Reading an antibody interface against p60 katanin, one swap at a time

Target, the AAA family ATPase p60 katanin from Sulfolobaceae (possibly a single domain): MSAQVMLEDMARKYAILAVKADKEGKVDDAITYYKKAIEVLSQIIVLYPESVARTAYEQMINEYKKRISYLEKVLPASSDGSG

Starting antibody Fv, heavy and light variable domains: VH: QVQLVQSGAEVKKPGSSVKVSCKASGGTFELDIFGWVRQAPGQGLEWVGSVVPGLGSTNYARKFQGRVTITADKSSNIAYMELTSLRFEDTAVYYCARIEPVGLDPDDGRFNLAIDVWGQGTTVTVSS VL: QSALTQPPSASGSPGQSVTISCTGTYNDIGRSNSVSWYQQHAGKVPKLMIFEVSKRPSGVPDRFSGSKSGNTASLTVSGLQAEDEADYYCSSTEDDEISLVFGGGTKLTVL

Folding the sequences together gives this model.
Amino acid sequence: MSAQVMLEDMARKYAILAVKADKEGKVDDAITYYKKAIEVLSQIIVLYPESVARTAYEQMINEYKKRISYLEKVLPASSDGSG
Amino acid sequence: QVQLVQSGAEVKKPGSSVKVSCKASGGTFELDIFGWVRQAPGQGLEWVGSVVPGLGSTNYARKFQGRVTITADKSSNIAYMELTSLRFEDTAVYYCARIEPVGLDPDDGRFNLAIDVWGQGTTVTVSS
Amino acid sequence: QSALTQPPSASGSPGQSVTISCTGTYNDIGRSNSVSWYQQHAGKVPKLMIFEVSKRPSGVPDRFSGSKSGNTASLTVSGLQAEDEADYYCSSTEDDEISLVFGGGTKLTVL
Repeated sequence: MSAQVMLEDMARKYAILAVKADKEGKVDDAITYYKKAIEVLSQIIVLYPESVARTAYEQMINEYKKRISYLEKVLPASSDGSG
Repeated sequence: QVQLVQSGAEVKKPGSSVKVSCKASGGTFELDIFGWVRQAPGQGLEWVGSVVPGLGSTNYARKFQGRVTITADKSSNIAYMELTSLRFEDTAVYYCARIEPVGLDPDDGRFNLAIDVWGQGTTVTVSS
Repeated sequence: QSALTQPPSASGSPGQSVTISCTGTYNDIGRSNSVSWYQQHAGKVPKLMIFEVSKRPSGVPDRFSGSKSGNTASLTVSGLQAEDEADYYCSSTEDDEISLVFGGGTKLTVL
């Protein structure tokens, strides 16, 4: 399995956790995992700048950044130990 | 390459509890999702519940609500299932499983789930 | 909790095709592509054969195929072979949770 495929799998797993946390109202966890997904996708772009999937990576990064911005600015920090 | 290795067989009396362990290797435990499925002798597969170790989130089938606790220890990469107030009908093989979200669309509000890795199973026998 | 309904048994001769049905509700099968199929030989752990209605994991032969129409999913085993004799279970995701529901299983006999 290539390094690109391994990084894609890692980014996918971070995104899954982010979406699950987001649906559960765990805002801090959601932001954390969206940021980690962005970090991995950004690293794929640096390592494989000519990849045919680059546009898809960039679109996912933009989408997650928009979601983070929403979560940080319009929702209170309801996840600060929401327990 | 992910492997799930479960604890050994248990013989228990009615009214007692059992805790089955599931050691995960070859993957990224914190990022994975784990579930438990049981199979009574001669019977079909039955969903017990799940845990998301990275979030601590759990889901329990309604039949087991109040009697089952599923946990995950990220430091050791072990998932656990504890079933209390054991009855004769709890006699079964208990499988741990890795749950793979094979289709994800947050706008549809639903994950398509599959079990891609199974543990070897732990036989729990409830006998007086 | 809805159960998925499968015939308790199915049979065919070597080389034939056999189709196993799995019927649920709109919420279990009709509205989503969350149907999976598992094969279990006697005394063995289950093995994933089909996911997302019709997709095969690597290493599963293409004579195993899946489809869905309305609230009924189907597993078709073509070119039936002796080693296909096993129990087959369908499953679906229950609601918007990390939760599965299984069919009761179908014992496939190769005559």

The site is a mostly helical patch of the target, where the nonpolar Ile16, Leu17 and Ala21 lie among charged residues such as Arg12, Lys13, Lys20 and Glu24. The starting antibody meets it mainly through the three heavy-chain binding loops, CDR-H1, CDR-H2 and CDR-H3, with help from the light chain's CDR-L3. Antibody residues are marked heavy or light and numbered sequentially along each chain. Every structure and binding outcome here is computed, not measured.

Trial 1. What is the net effect on binding of swapping light Asp96 for serine (Asp96Ser), in CDR-L3? Prediction: a net loss. The aspartate has no consistent contact with the target, yet with serine the model cannot place the antibody confidently. The contacts do not explain why. The starting sequence remains the best design so far.

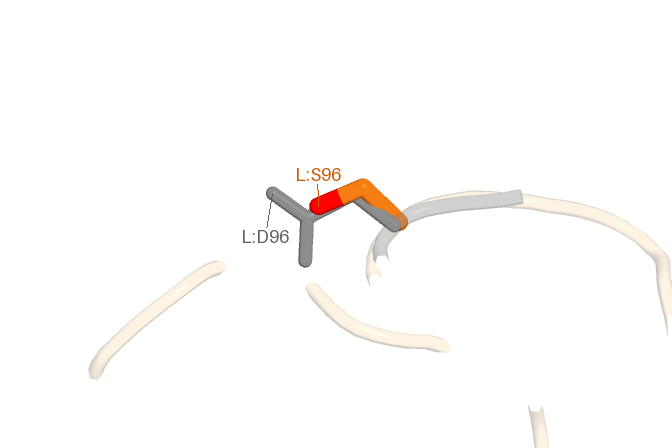
Light Asp96Ser, with the old side chain in gray and the new one in orange; target residues are blue in these close-ups, though none is near enough to appear here. In every panel, a dashed line is a polar contact in that particular model; the description keeps to bonds found in a majority of the models.

Trial 2. Assuming heavy Leu55Tyr were built, would it beat the best design so far? Prediction: probably not; it would fall far short. This CDR-H2 leucine nestles against target Leu17, Lys20, Ala21, Asp29 and Tyr33, and its backbone hydrogen-bonds to target Lys26. Tyrosine yields no reliable binding arrangement. A flat ring with a polar tip may be a poor match for the space that branched leucine fills, and the leucine stays.

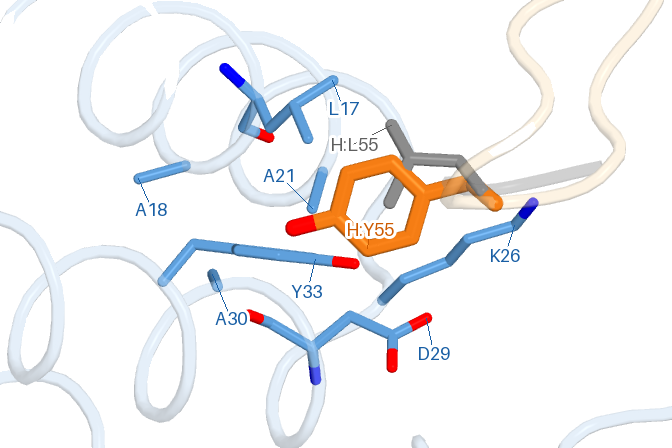
Heavy Leu55Tyr, laid onto the earlier design's pose, with target residues including Leu17, Ala21, Lys26, Asp29 and Tyr33.

Trial 3. Does heavy Asp32Ser undermine what the best design so far does well? Prediction: yes, severely. Heavy Asp32, in CDR-H1, forms a salt bridge with target Lys13. Serine has no charge to pair with the lysine, and the modelled complex becomes uncertain. Heavy Arg98 also lies near that lysine, so the aspartate may help offset the repulsion between their positive charges. It is retained.

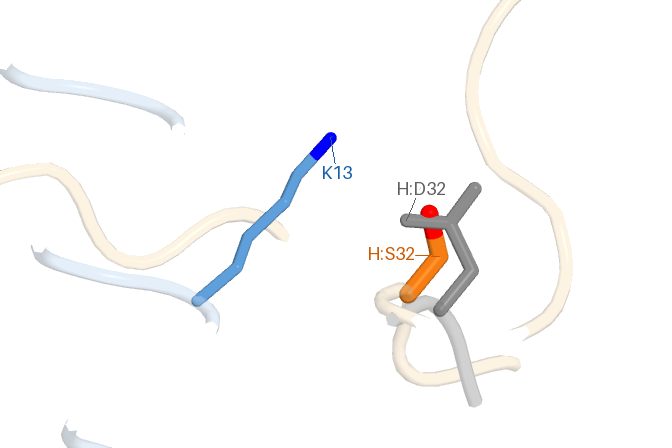
Heavy Asp32Ser beside target Lys13.

Trial 4. What does heavy Leu55Met do to binding overall? Prediction: a large net loss. Methionine is nonpolar and close to leucine in size, but it is unbranched and more flexible. Where leucine makes its broad contact around target Leu17 and Ala21, methionine leaves the model without a dependable fit. Being hydrophobic is apparently not enough at this position, so the swap is dropped.

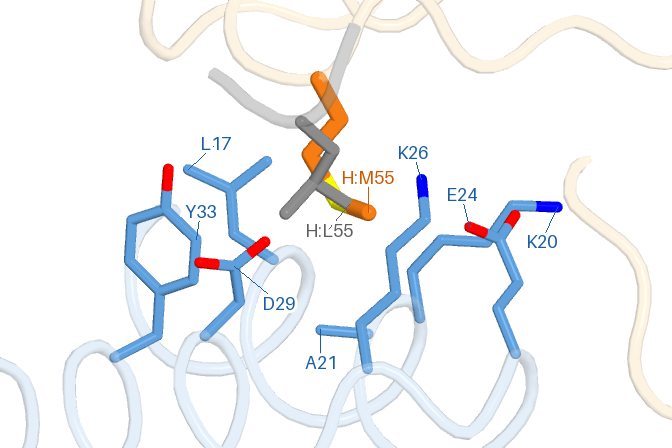
Heavy Leu55Met among target residues including Leu17, Lys20, Ala21, Asp29 and Tyr33.

Trial 5. Would an antibody carrying heavy Ser57His outdo the best design so far? Prediction: probably not; it would trail by a wide margin. The small hydroxyl-bearing residue in CDR-H2 hydrogen-bonds to target Glu24 and Lys26. Histidine can form hydrogen bonds too, but with it the antibody's placement is in doubt. Its ring may be too bulky to make them at the same spacing. Serine stays.

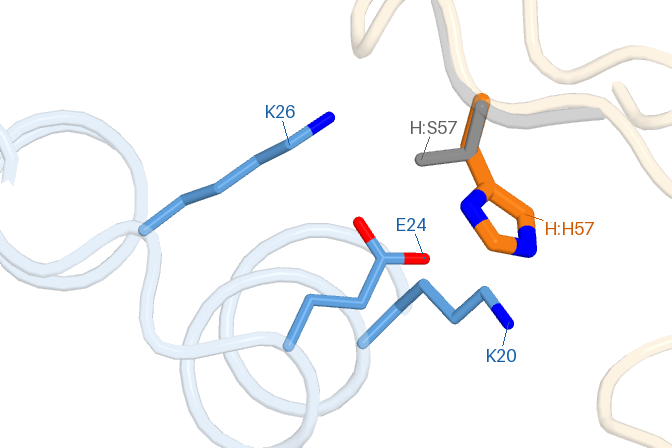
Heavy Ser57His, laid onto the earlier design's pose, near target Lys20, Glu24 and Lys26.

Trial 6. Does heavy Leu55Trp erode what the best design so far achieves? Prediction: yes, it undermines it. Leucine's packing around target Leu17, Ala21 and Tyr33 again gives way to a complex that cannot be modelled with confidence. Tryptophan is the largest replacement tried here but costs less than tyrosine or methionine, so size alone does not account for the pattern. Leucine's particular shape seems to matter, and it is kept.

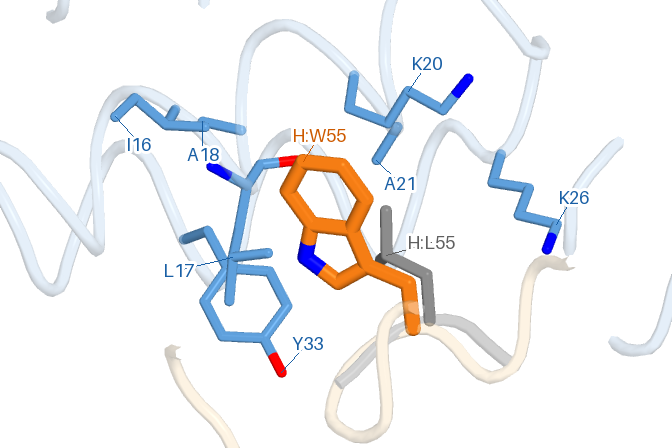
Heavy Leu55Trp, laid onto the earlier design's pose, with target residues including Leu17, Lys20, Ala21 and Tyr33.

Trial 7. What is the net effect of heavy Leu104Glu, in CDR-H3? Prediction: a large loss in binding. The leucine has no lasting hold on the target, and the glutamate variant settles into no trustworthy arrangement. A negative charge may be unwelcome in this part of the loop, but no contact shows why. The starting sequence still stands.

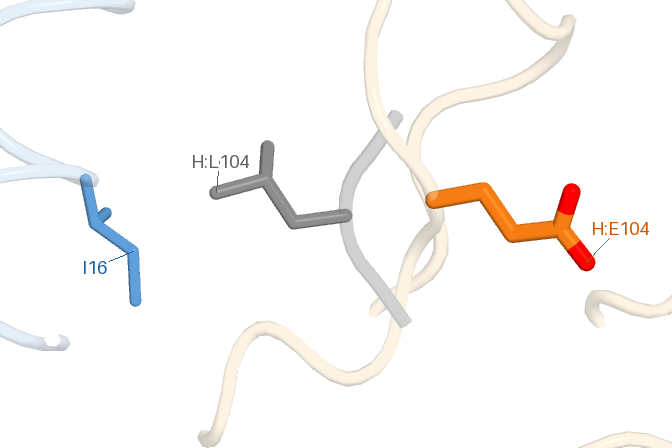
Heavy Leu104Glu, laid onto the earlier design's pose, near target Ile16.

Trial 8. If heavy Val102Thr were made, would it beat the best design so far? Prediction: most likely yes, and by a lot. Threonine has nearly the shape of valine, with a hydroxyl in place of a methyl group. Neither residue touches the target steadily, but further along CDR-H3, heavy Phe111 now rests against target Lys20. The benefit therefore looks indirect, perhaps a change in how the loop sits. The swap is carried forward.

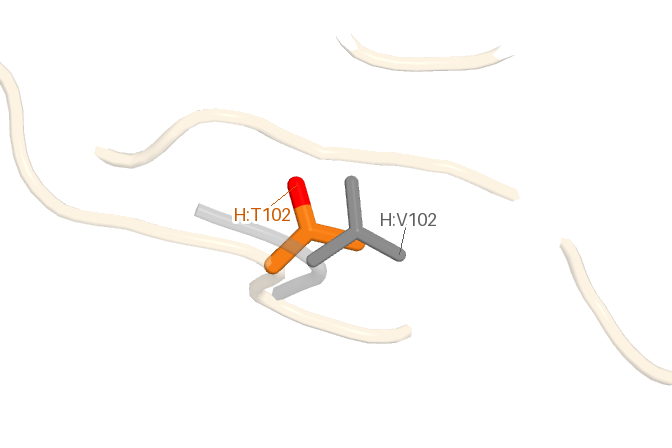
Heavy Val102Thr, with no target residue near enough to be drawn.

Trial 9. Does heavy Gly54Ala, in CDR-H2, undercut the best design so far? Prediction: no, it builds on it. Glycine offers a backbone hydrogen bond to target Tyr33, whereas alanine sets its methyl group against target Leu17. Elsewhere, heavy Leu104 gains contact with target Ile16 and Val19, while heavy Leu31 comes away from target Lys13. Covering a little more nonpolar surface plausibly outweighs the lost bond. Alanine joins Thr102 in the heavy chain.

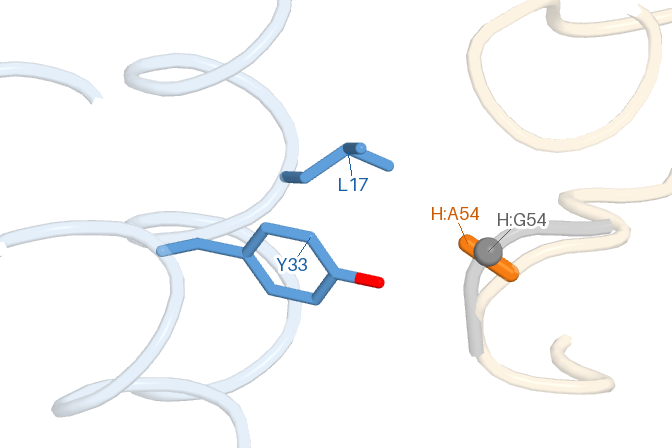
Heavy Gly54Ala with target Leu17 and Tyr33.

Trial 10. What is the overall effect on binding of heavy Glu100Lys? Prediction: a large net loss. This CDR-H3 glutamate forms a salt bridge with target Arg12, although it also lies near the like-charged target Asp9. Lysine keeps no steady contact with either, and the antibody shifts on the target. Reversing the charge removes the pairing with the arginine, which may be part of the cost. Glutamate stays.

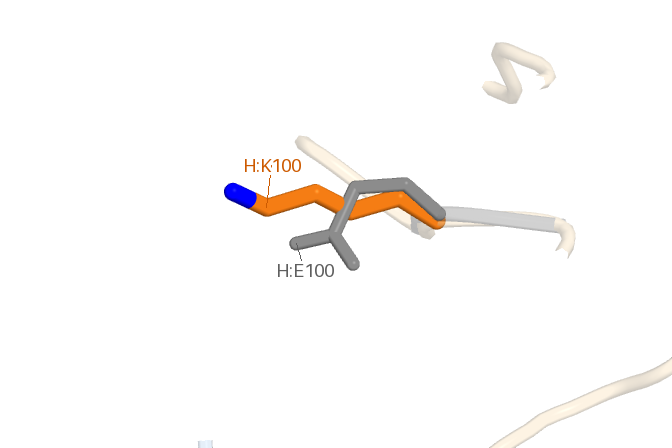
Heavy Glu100Lys, with the old binder laid onto the new pose and no target residue close enough to show.

Trial 11. Assuming heavy Asp105Ile were built, would it surpass the best design so far? Prediction: most likely, yes. The aspartate has no regular contact, and isoleucine only grazes target Met60 and Tyr64, but the surroundings rearrange. Heavy Ile33 meets target Ile16, and heavy Pro101 and Leu104 lie against target Arg12. In exchange, heavy Leu104 leaves target Ile16 and Val19, and heavy Glu100 loses its salt bridge. Removing a charge may let CDR-H3 settle more favorably against the helices. The swap is adopted.

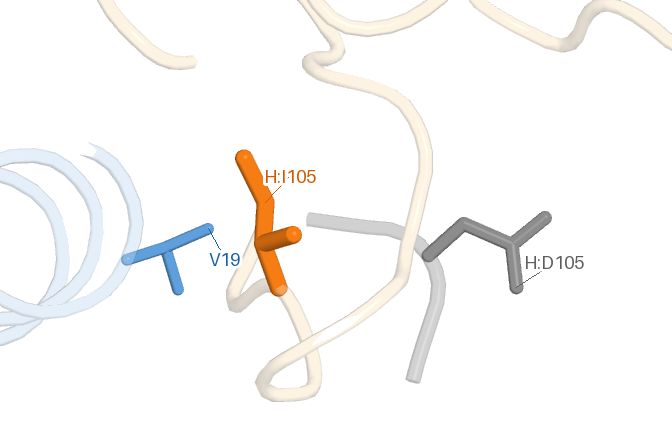
Heavy Asp105Ile near target Val19, with the old binder laid onto the new pose.

Trial 12. Does heavy Ala54Leu undermine the best design so far? Prediction: yes, it sets it back. Leucine keeps alanine's contact with target Leu17 and also reaches target Tyr33, but light Ile98 loses its packing against target Ile16. The larger side chain may nudge the antibody enough to loosen the fit elsewhere. Of the three residues tried here, alanine fares best, and it remains.

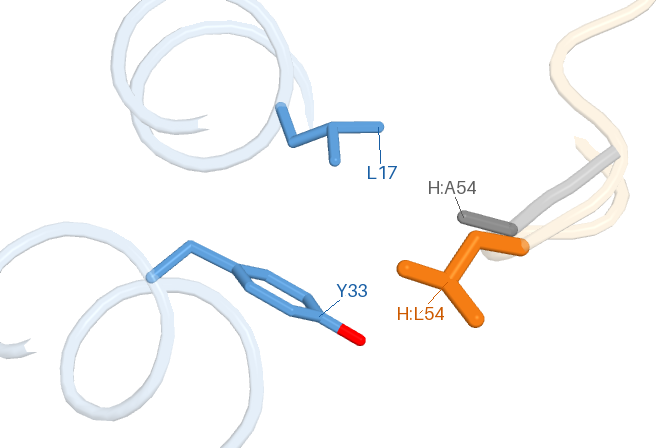
Heavy Ala54Leu with target Leu17 and Tyr33.

Trial 13. What is the net effect of heavy Ile105Val on binding? Prediction: essentially none. Isoleucine brushes target Met60 and Tyr64, while the shorter valine sits against target Ala15, Ile16 and Val19. However, heavy Asp107 now comes close to target Glu63, another negative charge. The added packing and the repulsion may cancel. Either branched nonpolar residue appears to serve, and isoleucine is retained.

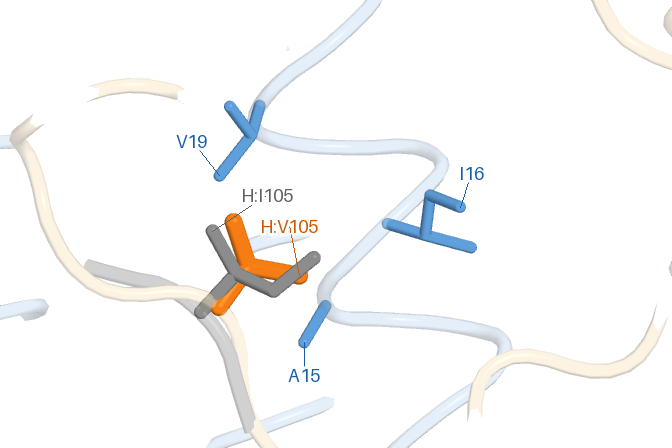
Heavy Ile105Val against target Ala15, Ile16 and Val19.

Trial 14. Would heavy Leu31Arg, in CDR-H1, bind better than the best design so far? Prediction: probably not; it would fall short. Leucine lies against target Tyr14, and arginine preserves that contact while adding a hydrogen bond to the same residue. The contacts alone do not explain the loss. One possibility is that another positive charge is costly so near target Lys13. Leucine stays.

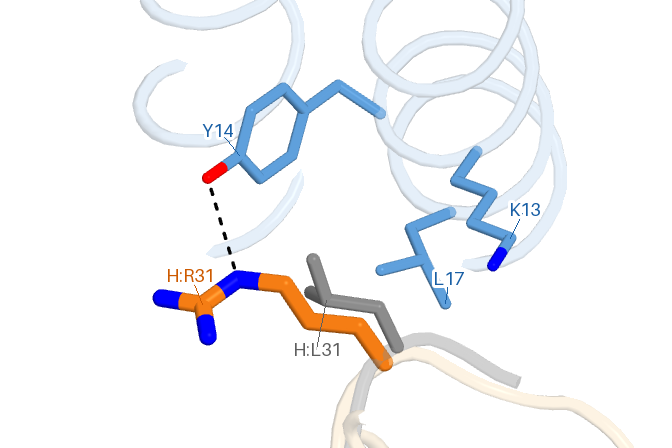
Heavy Leu31Arg with target Lys13, Tyr14 and Leu17.

Trial 15. Does heavy Asp107Ile, in CDR-H3, weaken what the best design so far does well? Prediction: no, it improves on it. The aspartate makes no stable contact, whereas isoleucine lodges against target Tyr34, Glu63, Tyr64 and Arg67. Heavy Ile105 also settles onto target Arg12, Ala15 and Ile16, although heavy Leu104 lets go of that arginine. Tyrosine rings and the carbon stems of long charged residues offer nonpolar surface, which probably suits isoleucine better than an acid beside target Glu63. The swap is carried forward.

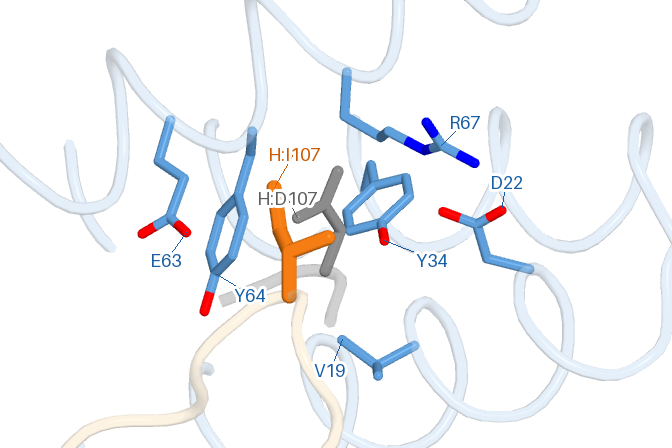
Heavy Asp107Ile with target residues including Tyr34, Glu63, Tyr64 and Arg67.

Trial 16. What does heavy Glu100Asp do to binding on balance? Prediction: a large net loss. By now the glutamate only skims target Lys13. Aspartate, with the same charge but one carbon fewer, has no steady contact, and light Asp96 loses its backbone hydrogen bond to target Lys23. Since lysine also fares badly here, glutamate's length and charge may both help position the loop, though such slight contact cannot explain so large a drop. The swap is discarded.

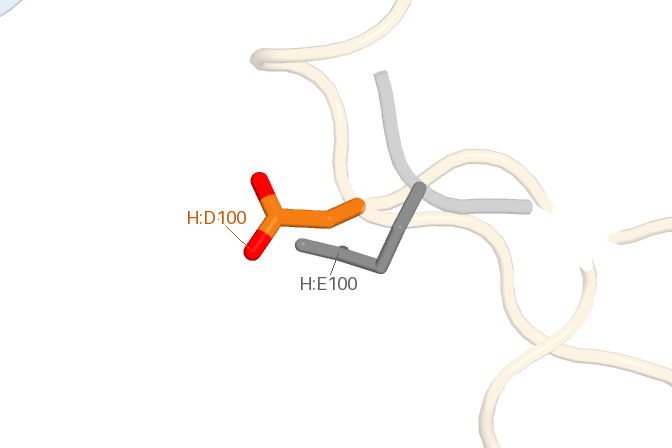
Heavy Glu100Asp, with the old binder laid onto the new pose and no target residue within drawing range.

Trial 17. Assuming heavy Leu104His were built, would it beat the best design so far? Prediction: probably not; they would be about even. Leucine now rests on target Met60, and histidine keeps that contact while hydrogen-bonding to target Glu63. Heavy Ile105 gains contact with target Val19, but heavy Pro101 loses a backbone hydrogen bond to target Arg12. These changes seem to balance, so leucine is kept.

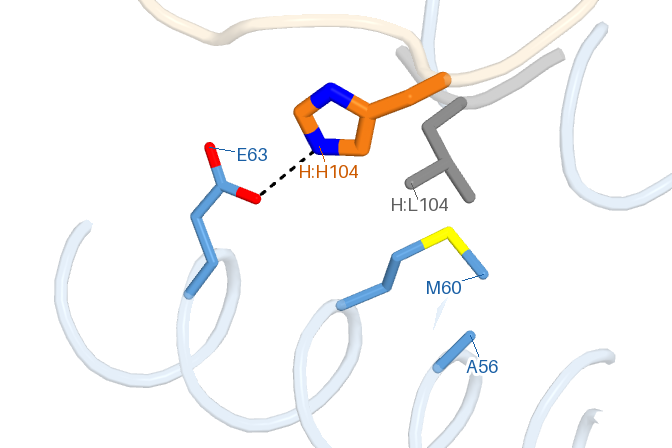
Heavy Leu104His with target Ala56, Met60 and Glu63.

Trial 18. Does light Asp96Asn undermine the best design so far? Prediction: no, it keeps pace. Both residues hydrogen-bond to target Lys23 through the backbone, so the negative charge appears dispensable. Asparagine preserves aspartate's shape, which may be why it is tolerated where serine was not, although serine was tested in an earlier design. Aspartate stays.

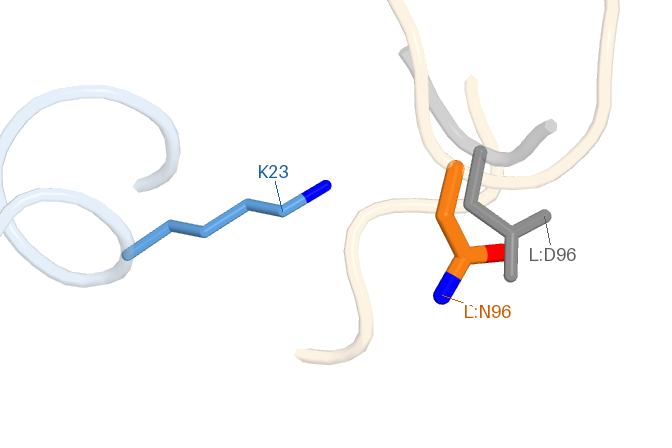
Light Asp96Asn beside target Lys23.

The best design overall is the one from trial 15, carrying heavy Gly54Ala, Val102Thr, Asp105Ile and Asp107Ile. It is predicted to bind far better than the starting antibody, and its interface is modelled with confidence.

Final sequence: VH: QVQLVQSGAEVKKPGSSVKVSCKASGGTFELDIFGWVRQAPGQGLEWVGSVVPALGSTNYARKFQGRVTITADKSSNIAYMELTSLRFEDTAVYYCARIEPTGLIPIDGRFNLAIDVWGQGTTVTVSS VL: QSALTQPPSASGSPGQSVTISCTGTYNDIGRSNSVSWYQQHAGKVPKLMIFEVSKRPSGVPDRFSGSKSGNTASLTVSGLQAEDEADYYCSSTEDDEISLVFGGGTKLTVL

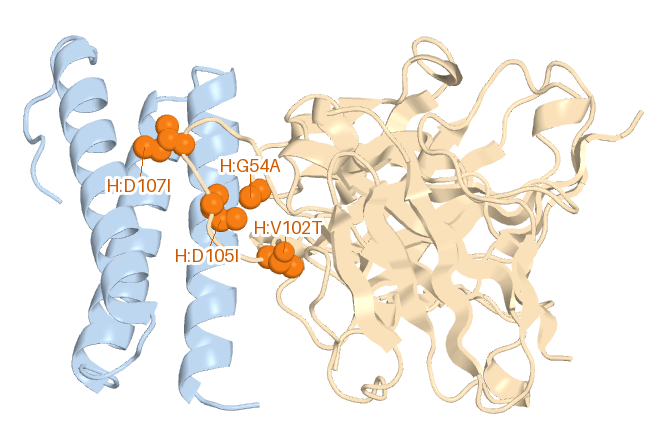
The whole final complex, with the target in pale blue, the antibody in pale orange and the side chains that differ from the start as orange spheres.

What does this target want from a binder? The predictions favor close nonpolar cover of target Ile16, Leu17 and their neighbors. In CDR-H2, that means leucine at heavy 55 and a small alanine at heavy 54. Heavy Ile33, Pro101 and Phe111 and light Ile98 gather around target Ile16, though none was itself swapped. In CDR-H3, the predictions favor isoleucine or valine at heavy 105 and isoleucine at heavy 107, which extends the interface to target Tyr34 and Tyr64. Threonine at heavy 102 seems to help indirectly, and heavy 104 accepts leucine or histidine.

Around this core, the models favor aspartate at heavy 32 for target Lys13, serine at heavy 57 for target Glu24, glutamate at heavy 100, and aspartate or asparagine at light 96. Light Glu97 adds a salt bridge to target Lys20, also untested by any swap. The predictions argue against aromatic rings or methionine at heavy 55, extra bulk at heavy 54 or 57, arginine at heavy 31, and acids at heavy 104, 105 or 107. An added contact does not guarantee a predicted gain, and a residue with little contact of its own is not necessarily free to change.